# A minibinder against a phosphate-binding protein of Aliikangiella marina

A phenylalanine near the end of a helix marks this site on the phosphate ABC transporter substrate-binding protein of Aliikangiella marina. An 80-residue helical minibinder was modelled against it, and each trial made substitutions in the current lead, the best design to that point. All structures and binding changes here were computed, and none was observed experimentally.

Target sequence: MLAATNVFAESVVIVNPMNDSKLDKETIAKMFLGKTKYFSNGDKVVAISPKEKGATKQAFNEVVLDKSSSQLNAYWSKIIFTGKGRPPKEYDSDDEVKQQVASNGNVIGIIDAKSVDNTVKVVLRF

Starting binder: EKYLSKEEKEEKFENIKKFIEFFAEKNGPDIEFDPDDPDSIKSLINFVKKKKKEIKKSDGDSEEYKEIFDEILEVLEELQ

Here is the predicted structure of the unmutated complex.
Amino acid sequence: MLAATNVFAESVVIVNPMNDSKLDKETIAKMFLGKTKYFSNGDKVVAISPKEKGATKQAFNEVVLDKSSSQLNAYWSKIIFTGKGRPPKEYDSDDEVKQQVASNGNVIGIIDAKSVDNTVKVVLRF
Amino acid sequence: EKYLSKEEKEEKFENIKKFIEFFAEKNGPDIEFDPDDPDSIKSLINFVKKKKKEIKKSDGDSEEYKEIFDEILEVLEELQ
């Protein structure tokens, strides 16, 4: 299988365990693009991500966003230039991403599946 | 009106700075922007024109960059 390295999802999208939102891939993508600004409970979405160099971020862009780095850079350039937003804040480690997600009910993040623990809830595997 | 208000001009100016910082971070630094230096503004105009041409040739989804670059050029030309 081409996705043999991905038979077991290698990356995950996580939210706070208290966040009962049901999220599909399309909604998650819109949240990370700044197009969907609220969870179903009315809380404002705060999307965060790891730094771009890692395989987790690259896989997310390709599999979930369906955008090349060039396309995503163009998209965010337009949003920044028009003053309509900024890209998700980047963190240096999965531990930092987990800490933000575990501490804040409205944060959605991306980490390596190996970094998952019981402080966070997985809502998408990719 | 073809003239931007002072507030609109300042807003676009701040957004141009943010765009250049973001673009340089992703593509490597090519040029610094100094709004108080006429040669810097001229250099930035040339840089944007070059990048618009390069992106069109190398990126099939370059339409968003073209629109952004055209708006940036319009503002920069009025600053001269």

At the start, the binder's Asn15, Ile16, Phe19 and Ile72 surrounded that phenylalanine, the target's Phe81. The binder's Phe22 lay against the target's Asn73, Trp76, Ser77, Ile80 and Pro87.

## Trial 1: lysine 26 to asparagine

The binder carrying Asn26 was predicted to match the current lead. Lys26, on the first helix, had formed salt bridges with the target's Glu52 and Glu90, whereas asparagine only grazed Glu90. New contacts elsewhere, including a hydrogen bond from the binder's Gly60 backbone to the target's Gln71, may have compensated. The starting design was retained.

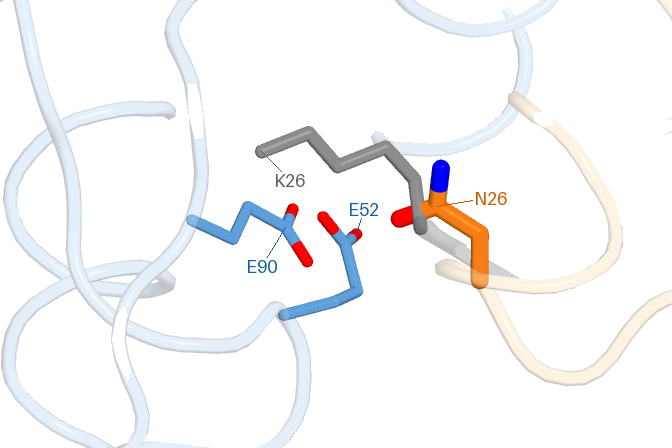
Lysine 26 to asparagine near the target's Glu52 and Glu90, with the old side chain gray, the new one orange and target residues blue. In every panel, a dashed line is a polar contact in that particular model; the text follows the consensus of the predictions, so the two can differ.

## Trial 2: asparagine 15 to phenylalanine, phenylalanine 19 to isoleucine

This variant was expected to lose much of its affinity. Both original residues had touched the target's Phe81, and Phe19 had also met Ser77. No reliable complex emerged, and neither substitution could be blamed separately.

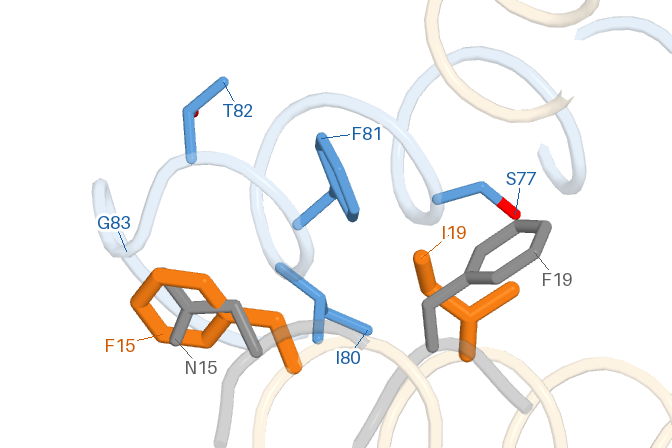
Asparagine 15 to phenylalanine and phenylalanine 19 to isoleucine, near the target's Ser77, Ile80 and Phe81.

## Trial 3: asparagine 15 to leucine, isoleucine 16 to valine, phenylalanine 22 to leucine

With these substitutions, predicted binding was far weaker than the current lead's. They altered two neighbors of the target's Phe81 and removed the ring beside its Trp76. Lost packing was a plausible cause, although the binder's position was too uncertain to inspect.

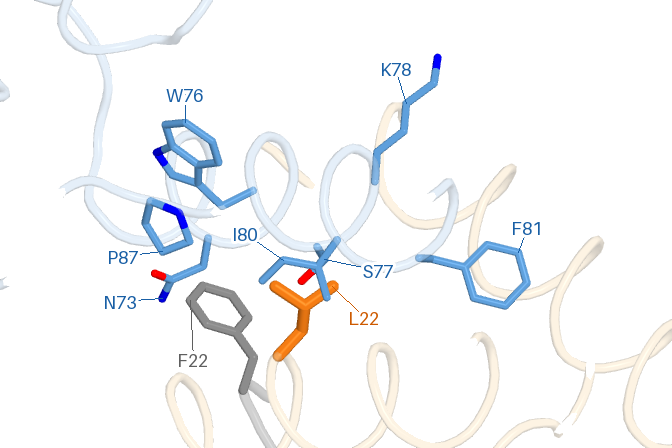
Phenylalanine 22 to leucine, near the target's Trp76, Ile80 and Pro87.

## Trial 4: phenylalanine 22 to isoleucine, aspartate 59 to glutamate, glutamate 71 to glutamine

This combination was likely a much poorer binder, and it found no dependable placement. The binder's Asp59 and Glu71 had only brushed the target's Ser70 and Phe81, respectively. Suspicion therefore fell on replacing the extensively packed Phe22.

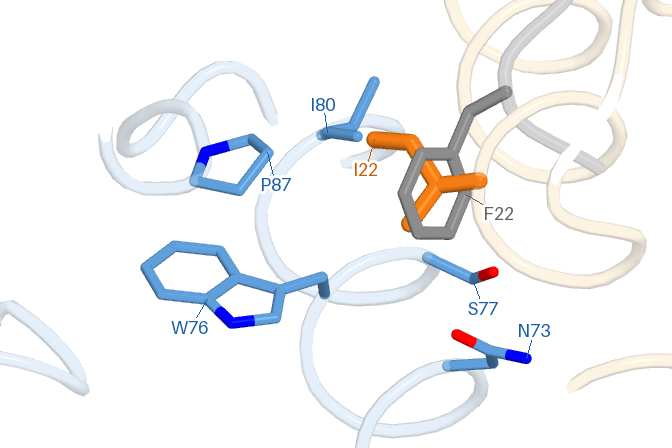
Phenylalanine 22 to isoleucine, near the target's Asn73, Trp76 and Ile80.

## Trial 5: phenylalanine 19 to arginine

With Arg19, the binder appeared in the model to fall far short of the current lead. Phe19 had covered the target's Ser77 and Phe81, and its replacement gave no credible complex. Burying a charge against this uncharged patch was probably too costly.

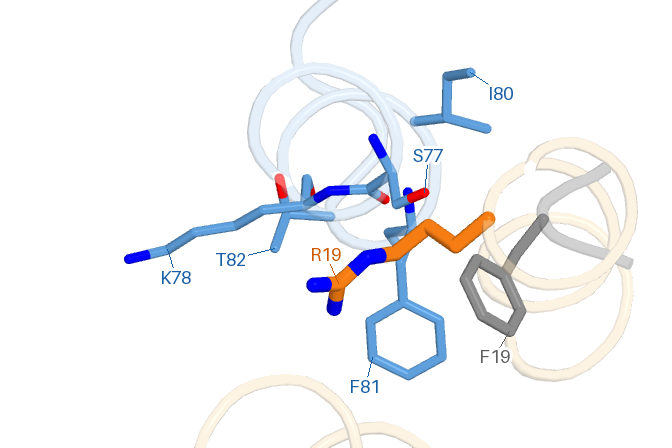
Phenylalanine 19 to arginine, near the target's Ser77, Ile80 and Phe81.

## Trial 6: lysine 18 to tyrosine, phenylalanine 19 to histidine, aspartate 61 to threonine

These substitutions left computed affinity far lower, with no settled binding mode. Lys18 had scarcely reached the target's Ile80, while Asp61, in a loop, had hydrogen-bonded to its Gln71. Losing that bond or bringing polar histidine toward the target's Phe81 could each have contributed.

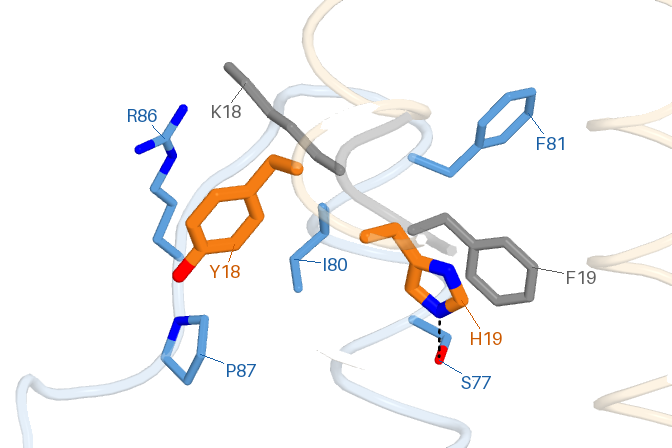
Phenylalanine 19 to histidine and lysine 18 to tyrosine, near the target's Ile80, Phe81 and Arg86.

## Trial 7: isoleucine 16 to glutamate

The binder carrying Glu16 was predicted to underperform the current lead severely. Ile16 had rested on the target's Phe81, and the variant could not be placed reliably. A carboxylate, which gives up its water reluctantly, was presumably a poor partner for that ring.

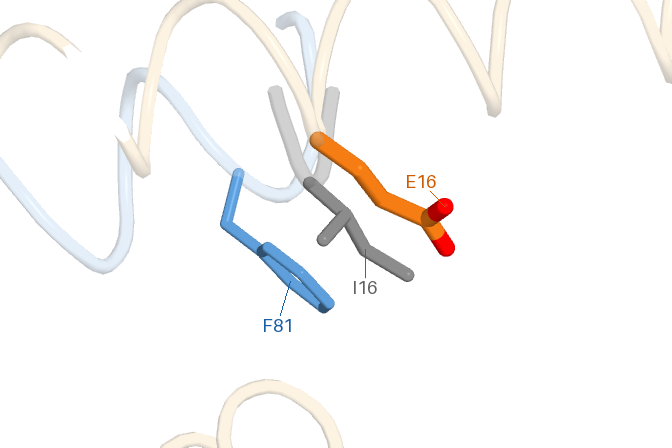
Isoleucine 16 to glutamate, beside the target's Phe81.

## Trial 8: phenylalanine 22 to tyrosine, glutamate 32 to serine, isoleucine 68 to arginine

This variant was expected to lose affinity sharply, and it yielded no trustworthy complex. Tyrosine preserved the ring at 22, and Glu32 had made no lasting target contact. Ile68, on the third helix, had packed against the target's Ser77 and Lys78, so arginine there may have been repelled by the lysine, though this was not isolated.

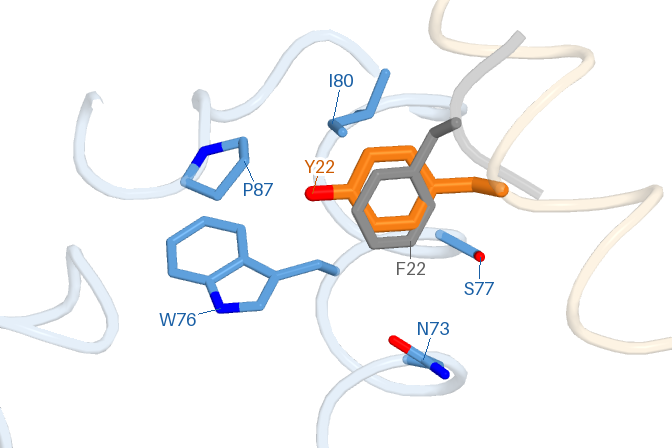
Phenylalanine 22 to tyrosine, near the target's Asn73, Trp76 and Pro87.

## Trial 9: aspartate 70 to serine

With serine at binder position 70, predicted binding was stronger, and the variant became the current lead. Neither residue at this third-helix position held a steady target contact. Elsewhere, the binder's Asp59, Gly60 backbone and Tyr65 gained hydrogen bonds to the target's Ser68, Gln71 and Lys67, respectively. The effect was presumably indirect, and the contacts did not reveal how it arose.

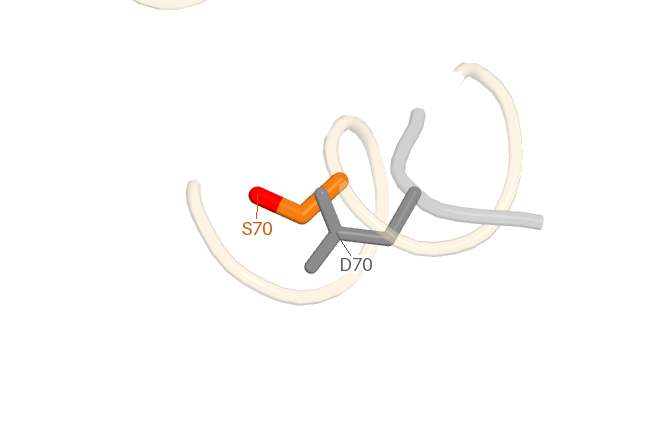
Aspartate 70 to serine, with no target residue close enough to be drawn.

## Trial 10: phenylalanine 22 to tyrosine, lysine 26 to tyrosine

The double tyrosine variant was likely a poorer binder than the current lead. Tyr22 kept the ring's packing and added a hydrogen bond to the target's Asn73. Tyr26 hydrogen-bonded to the target's Lys57 and Glu90 but gave up the salt bridge to Glu90. The binder's Asp59 and Tyr65 also lost contacts with the target's Ser68 and Tyr75, so new hydrogen bonds did not guarantee a net gain.

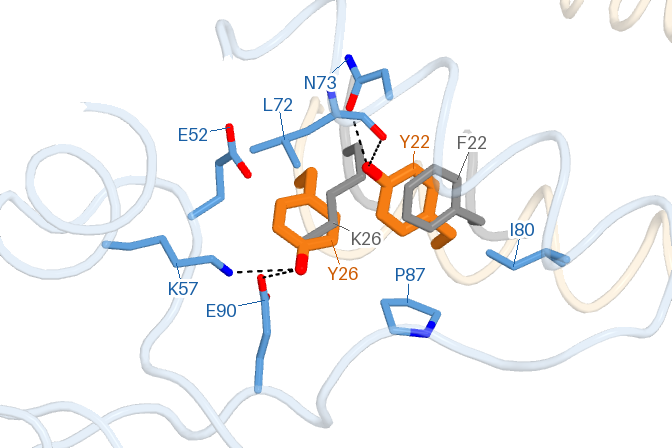
Phenylalanine 22 and lysine 26 each to tyrosine, near the target's Lys57, Asn73 and Glu90.

## Trial 11: lysine 26 to tyrosine

With Tyr26 alone, the binder appeared in the model to underperform the current lead. The salt bridge gave way to a backbone hydrogen bond with the target's Lys53 and packing on its Asn73, and the binder's Tyr65 again left the target's Tyr75. Since asparagine had been tolerated at 26, bulk may have mattered more than lost charge.

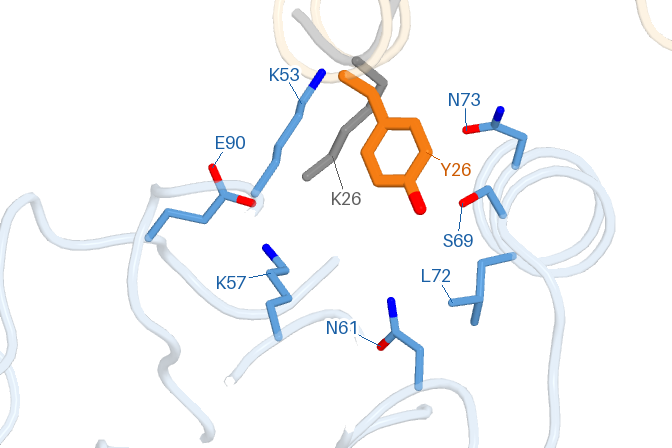
Lysine 26 to tyrosine, near the target's Lys53, Asn73 and Glu90.

## Trial 12: asparagine 15 to lysine, phenylalanine 22 to leucine

This pair left computed affinity far lower and the complex undefined. It put a charge beside the target's Phe81 and took the ring from its Trp76 and Pro87. Either could have been responsible.

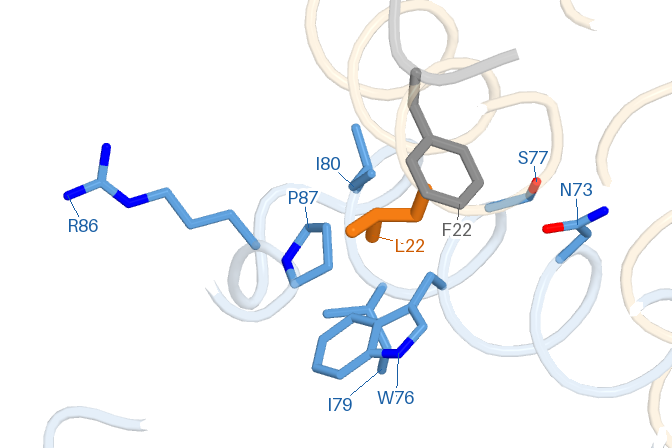
Phenylalanine 22 to leucine, near the target's Trp76, Ile80 and Pro87.

## Trial 13: phenylalanine 19 to valine, isoleucine 68 to valine, phenylalanine 69 to tyrosine

The binder carrying these substitutions was predicted to outperform the current lead, and replaced it. Val19 kept the target's Ser77 and Phe81 and also reached Ile80, so a ring was not required at 19. Val68 stayed on the target's Lys78. Tyr69 preserved the packing on the target's Ala74, hydrogen-bonded to its backbone and also touched Ser77.

The binder's Asn15 gained a hydrogen bond to the backbone of the target's Phe81, while the bonds acquired in trial 9 disappeared. The smaller valines may have allowed the helices to reseat, but no substitution could be credited alone.

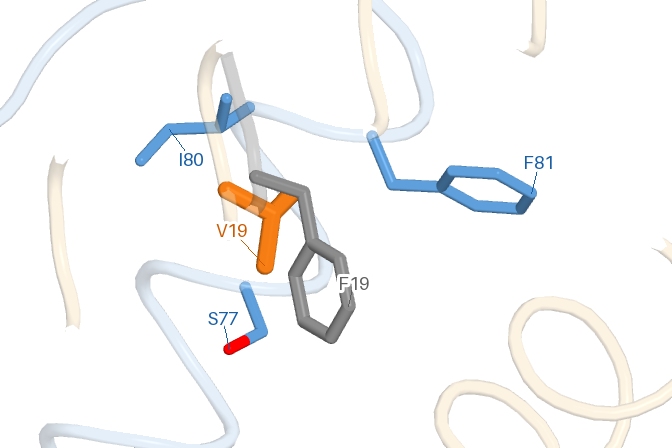
Phenylalanine 19 to valine, near the target's Ser77, Ile80 and Phe81.

## Trial 14: phenylalanine 22 to arginine, lysine 26 to proline, glutamate 54 to aspartate

This variant was expected to lose much of its affinity, and its placement was unresolved. Arginine brought charge to the target's Trp76 and Ile80, while proline removed the salt bridges at 26 and probably strained the first helix. Glu54, on the second helix, had made a backbone hydrogen bond with the target's Ser70. The separate effects remained unknown.

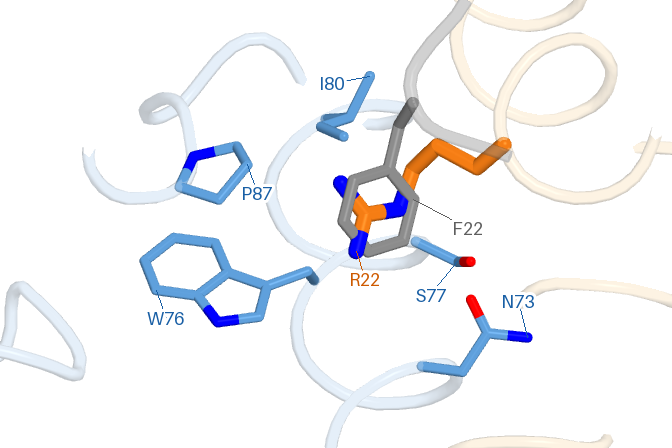
Phenylalanine 22 to arginine, near the target's Trp76, Ile80 and Pro87.

## Trial 15: valine 19 to tyrosine, lysine 26 to valine

With this pair, predicted binding was far weaker, and no convincing complex formed. Valine could not reproduce Lys26's salt bridges to the target's Glu52 and Glu90. Phenylalanine had once fitted at 19, but tyrosine's hydroxyl, or the repacked surroundings, may have made this ring unsuitable beside the target's Phe81.

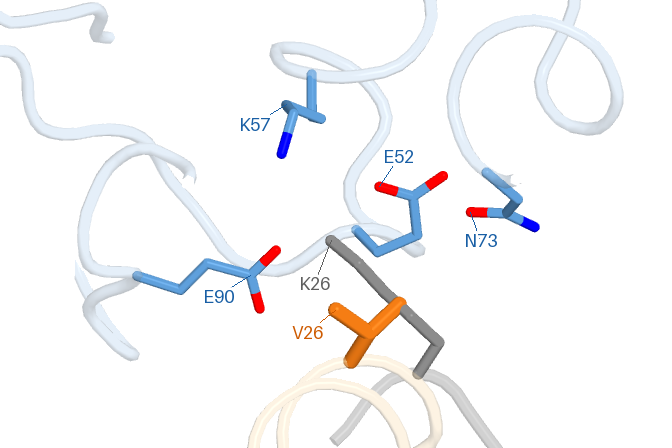
Lysine 26 to valine, near the target's Glu52, Lys57 and Glu90.

## Trial 16: lysine 12 to leucine, phenylalanine 22 to leucine, phenylalanine 23 to tyrosine

This combination was likely a much poorer binder. Lys12 had touched the target's Phe81, and Phe23 its Asn73. As in the earlier Leu22 variants, no reliable fit emerged, which implicated the missing ring without isolating it.

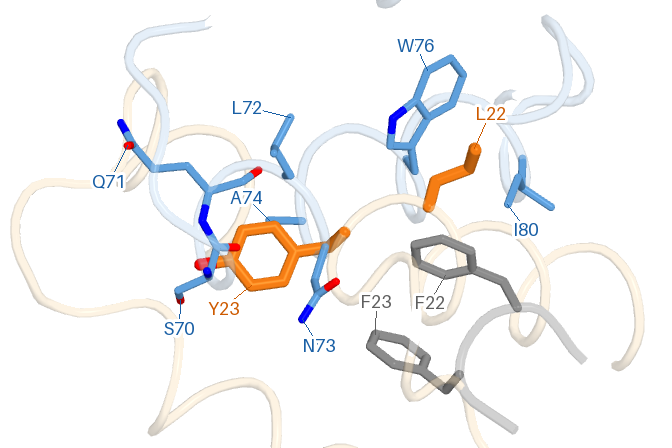
Phenylalanine 22 to leucine and phenylalanine 23 to tyrosine, near the target's Asn73, Trp76 and Ile80.

## Trial 17: phenylalanine 22 to isoleucine

With Ile22 alone, the binder appeared in the model to trail the current lead by far. This single substitution was enough to leave the complex undefined. A short, branched side chain probably could not span the target's Asn73, Trp76, Ile80 and Pro87 as the flat ring had.

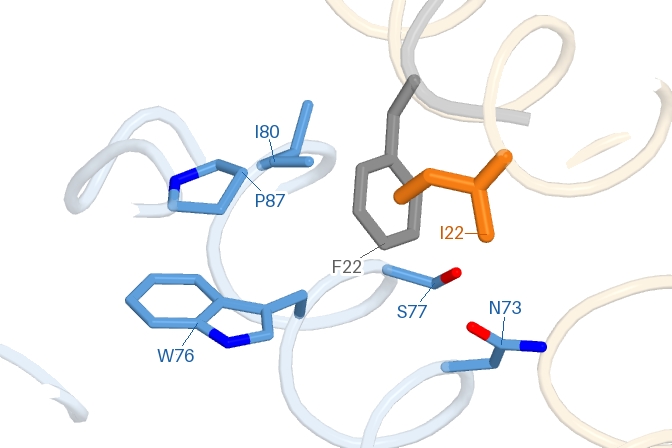
Phenylalanine 22 to isoleucine, near the target's Asn73, Trp76, Ile80 and Pro87.

## Trial 18: isoleucine 20 to valine, phenylalanine 22 to tyrosine

These substitutions left computed affinity higher, and the variant became the current lead. Tyr22 retained the ring's contacts and hydrogen-bonded to the target's Asn73, while the binder's Val68 gained packing on the target's Ser77. Neither residue at 20 touched the target steadily. The hydroxyl plausibly helped, but Tyr22 was never tested alone, and its earlier setbacks had come with other substitutions.

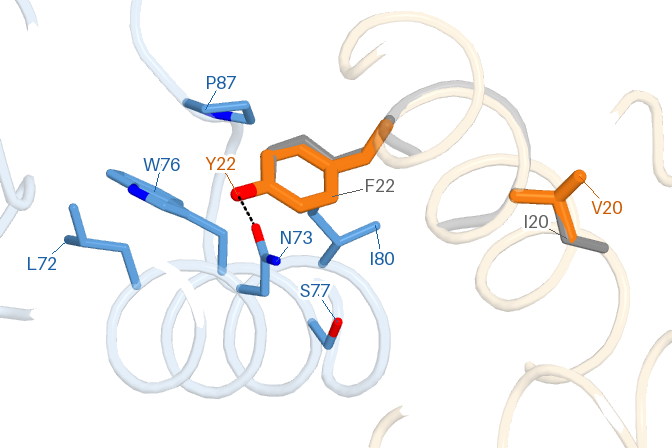
Phenylalanine 22 to tyrosine and isoleucine 20 to valine, near the target's Asn73, Trp76 and Ile80.

## The resulting design

The best design combined the substitutions of trials 9, 13 and 18: Val19, Val20, Tyr22, Val68, Tyr69 and Ser70. It was predicted to bind far better than the starting binder, with a confidently modelled interface.

Final binder: EKYLSKEEKEEKFENIKKVVEYFAEKNGPDIEFDPDDPDSIKSLINFVKKKKKEIKKSDGDSEEYKEVYSEILEVLEELQ

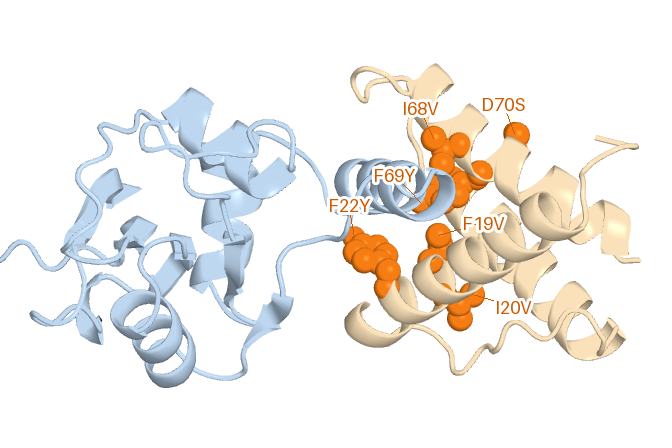
The whole final complex, with the target pale blue, the binder pale orange and side chains differing from the start as orange spheres.

## What the target wants from a binder

The predictions favored an aromatic ring at binder position 22, against the target's Trp76, Ile80 and Pro87, with tyrosine also able to bond to Asn73. Around the target's Phe81 they favored nonpolar side chains, as in the binder's Ile16, Val19 and Ile72, with Asn15 bonding to the target backbone.

On the third helix, the best design placed Val68 against the target's Ser77 and Lys78, and Tyr69 against the backbone of its Ala74. Serine was preferred to aspartate at binder position 70, apparently indirectly. Lysine at 26 suited the target's Glu52 and Glu90, although asparagine did about as well in the starting design.

The clearest predicted liabilities, each shown by a single substitution, were glutamate at binder position 16, arginine at 19, isoleucine at 22 and, less severely, tyrosine at 26.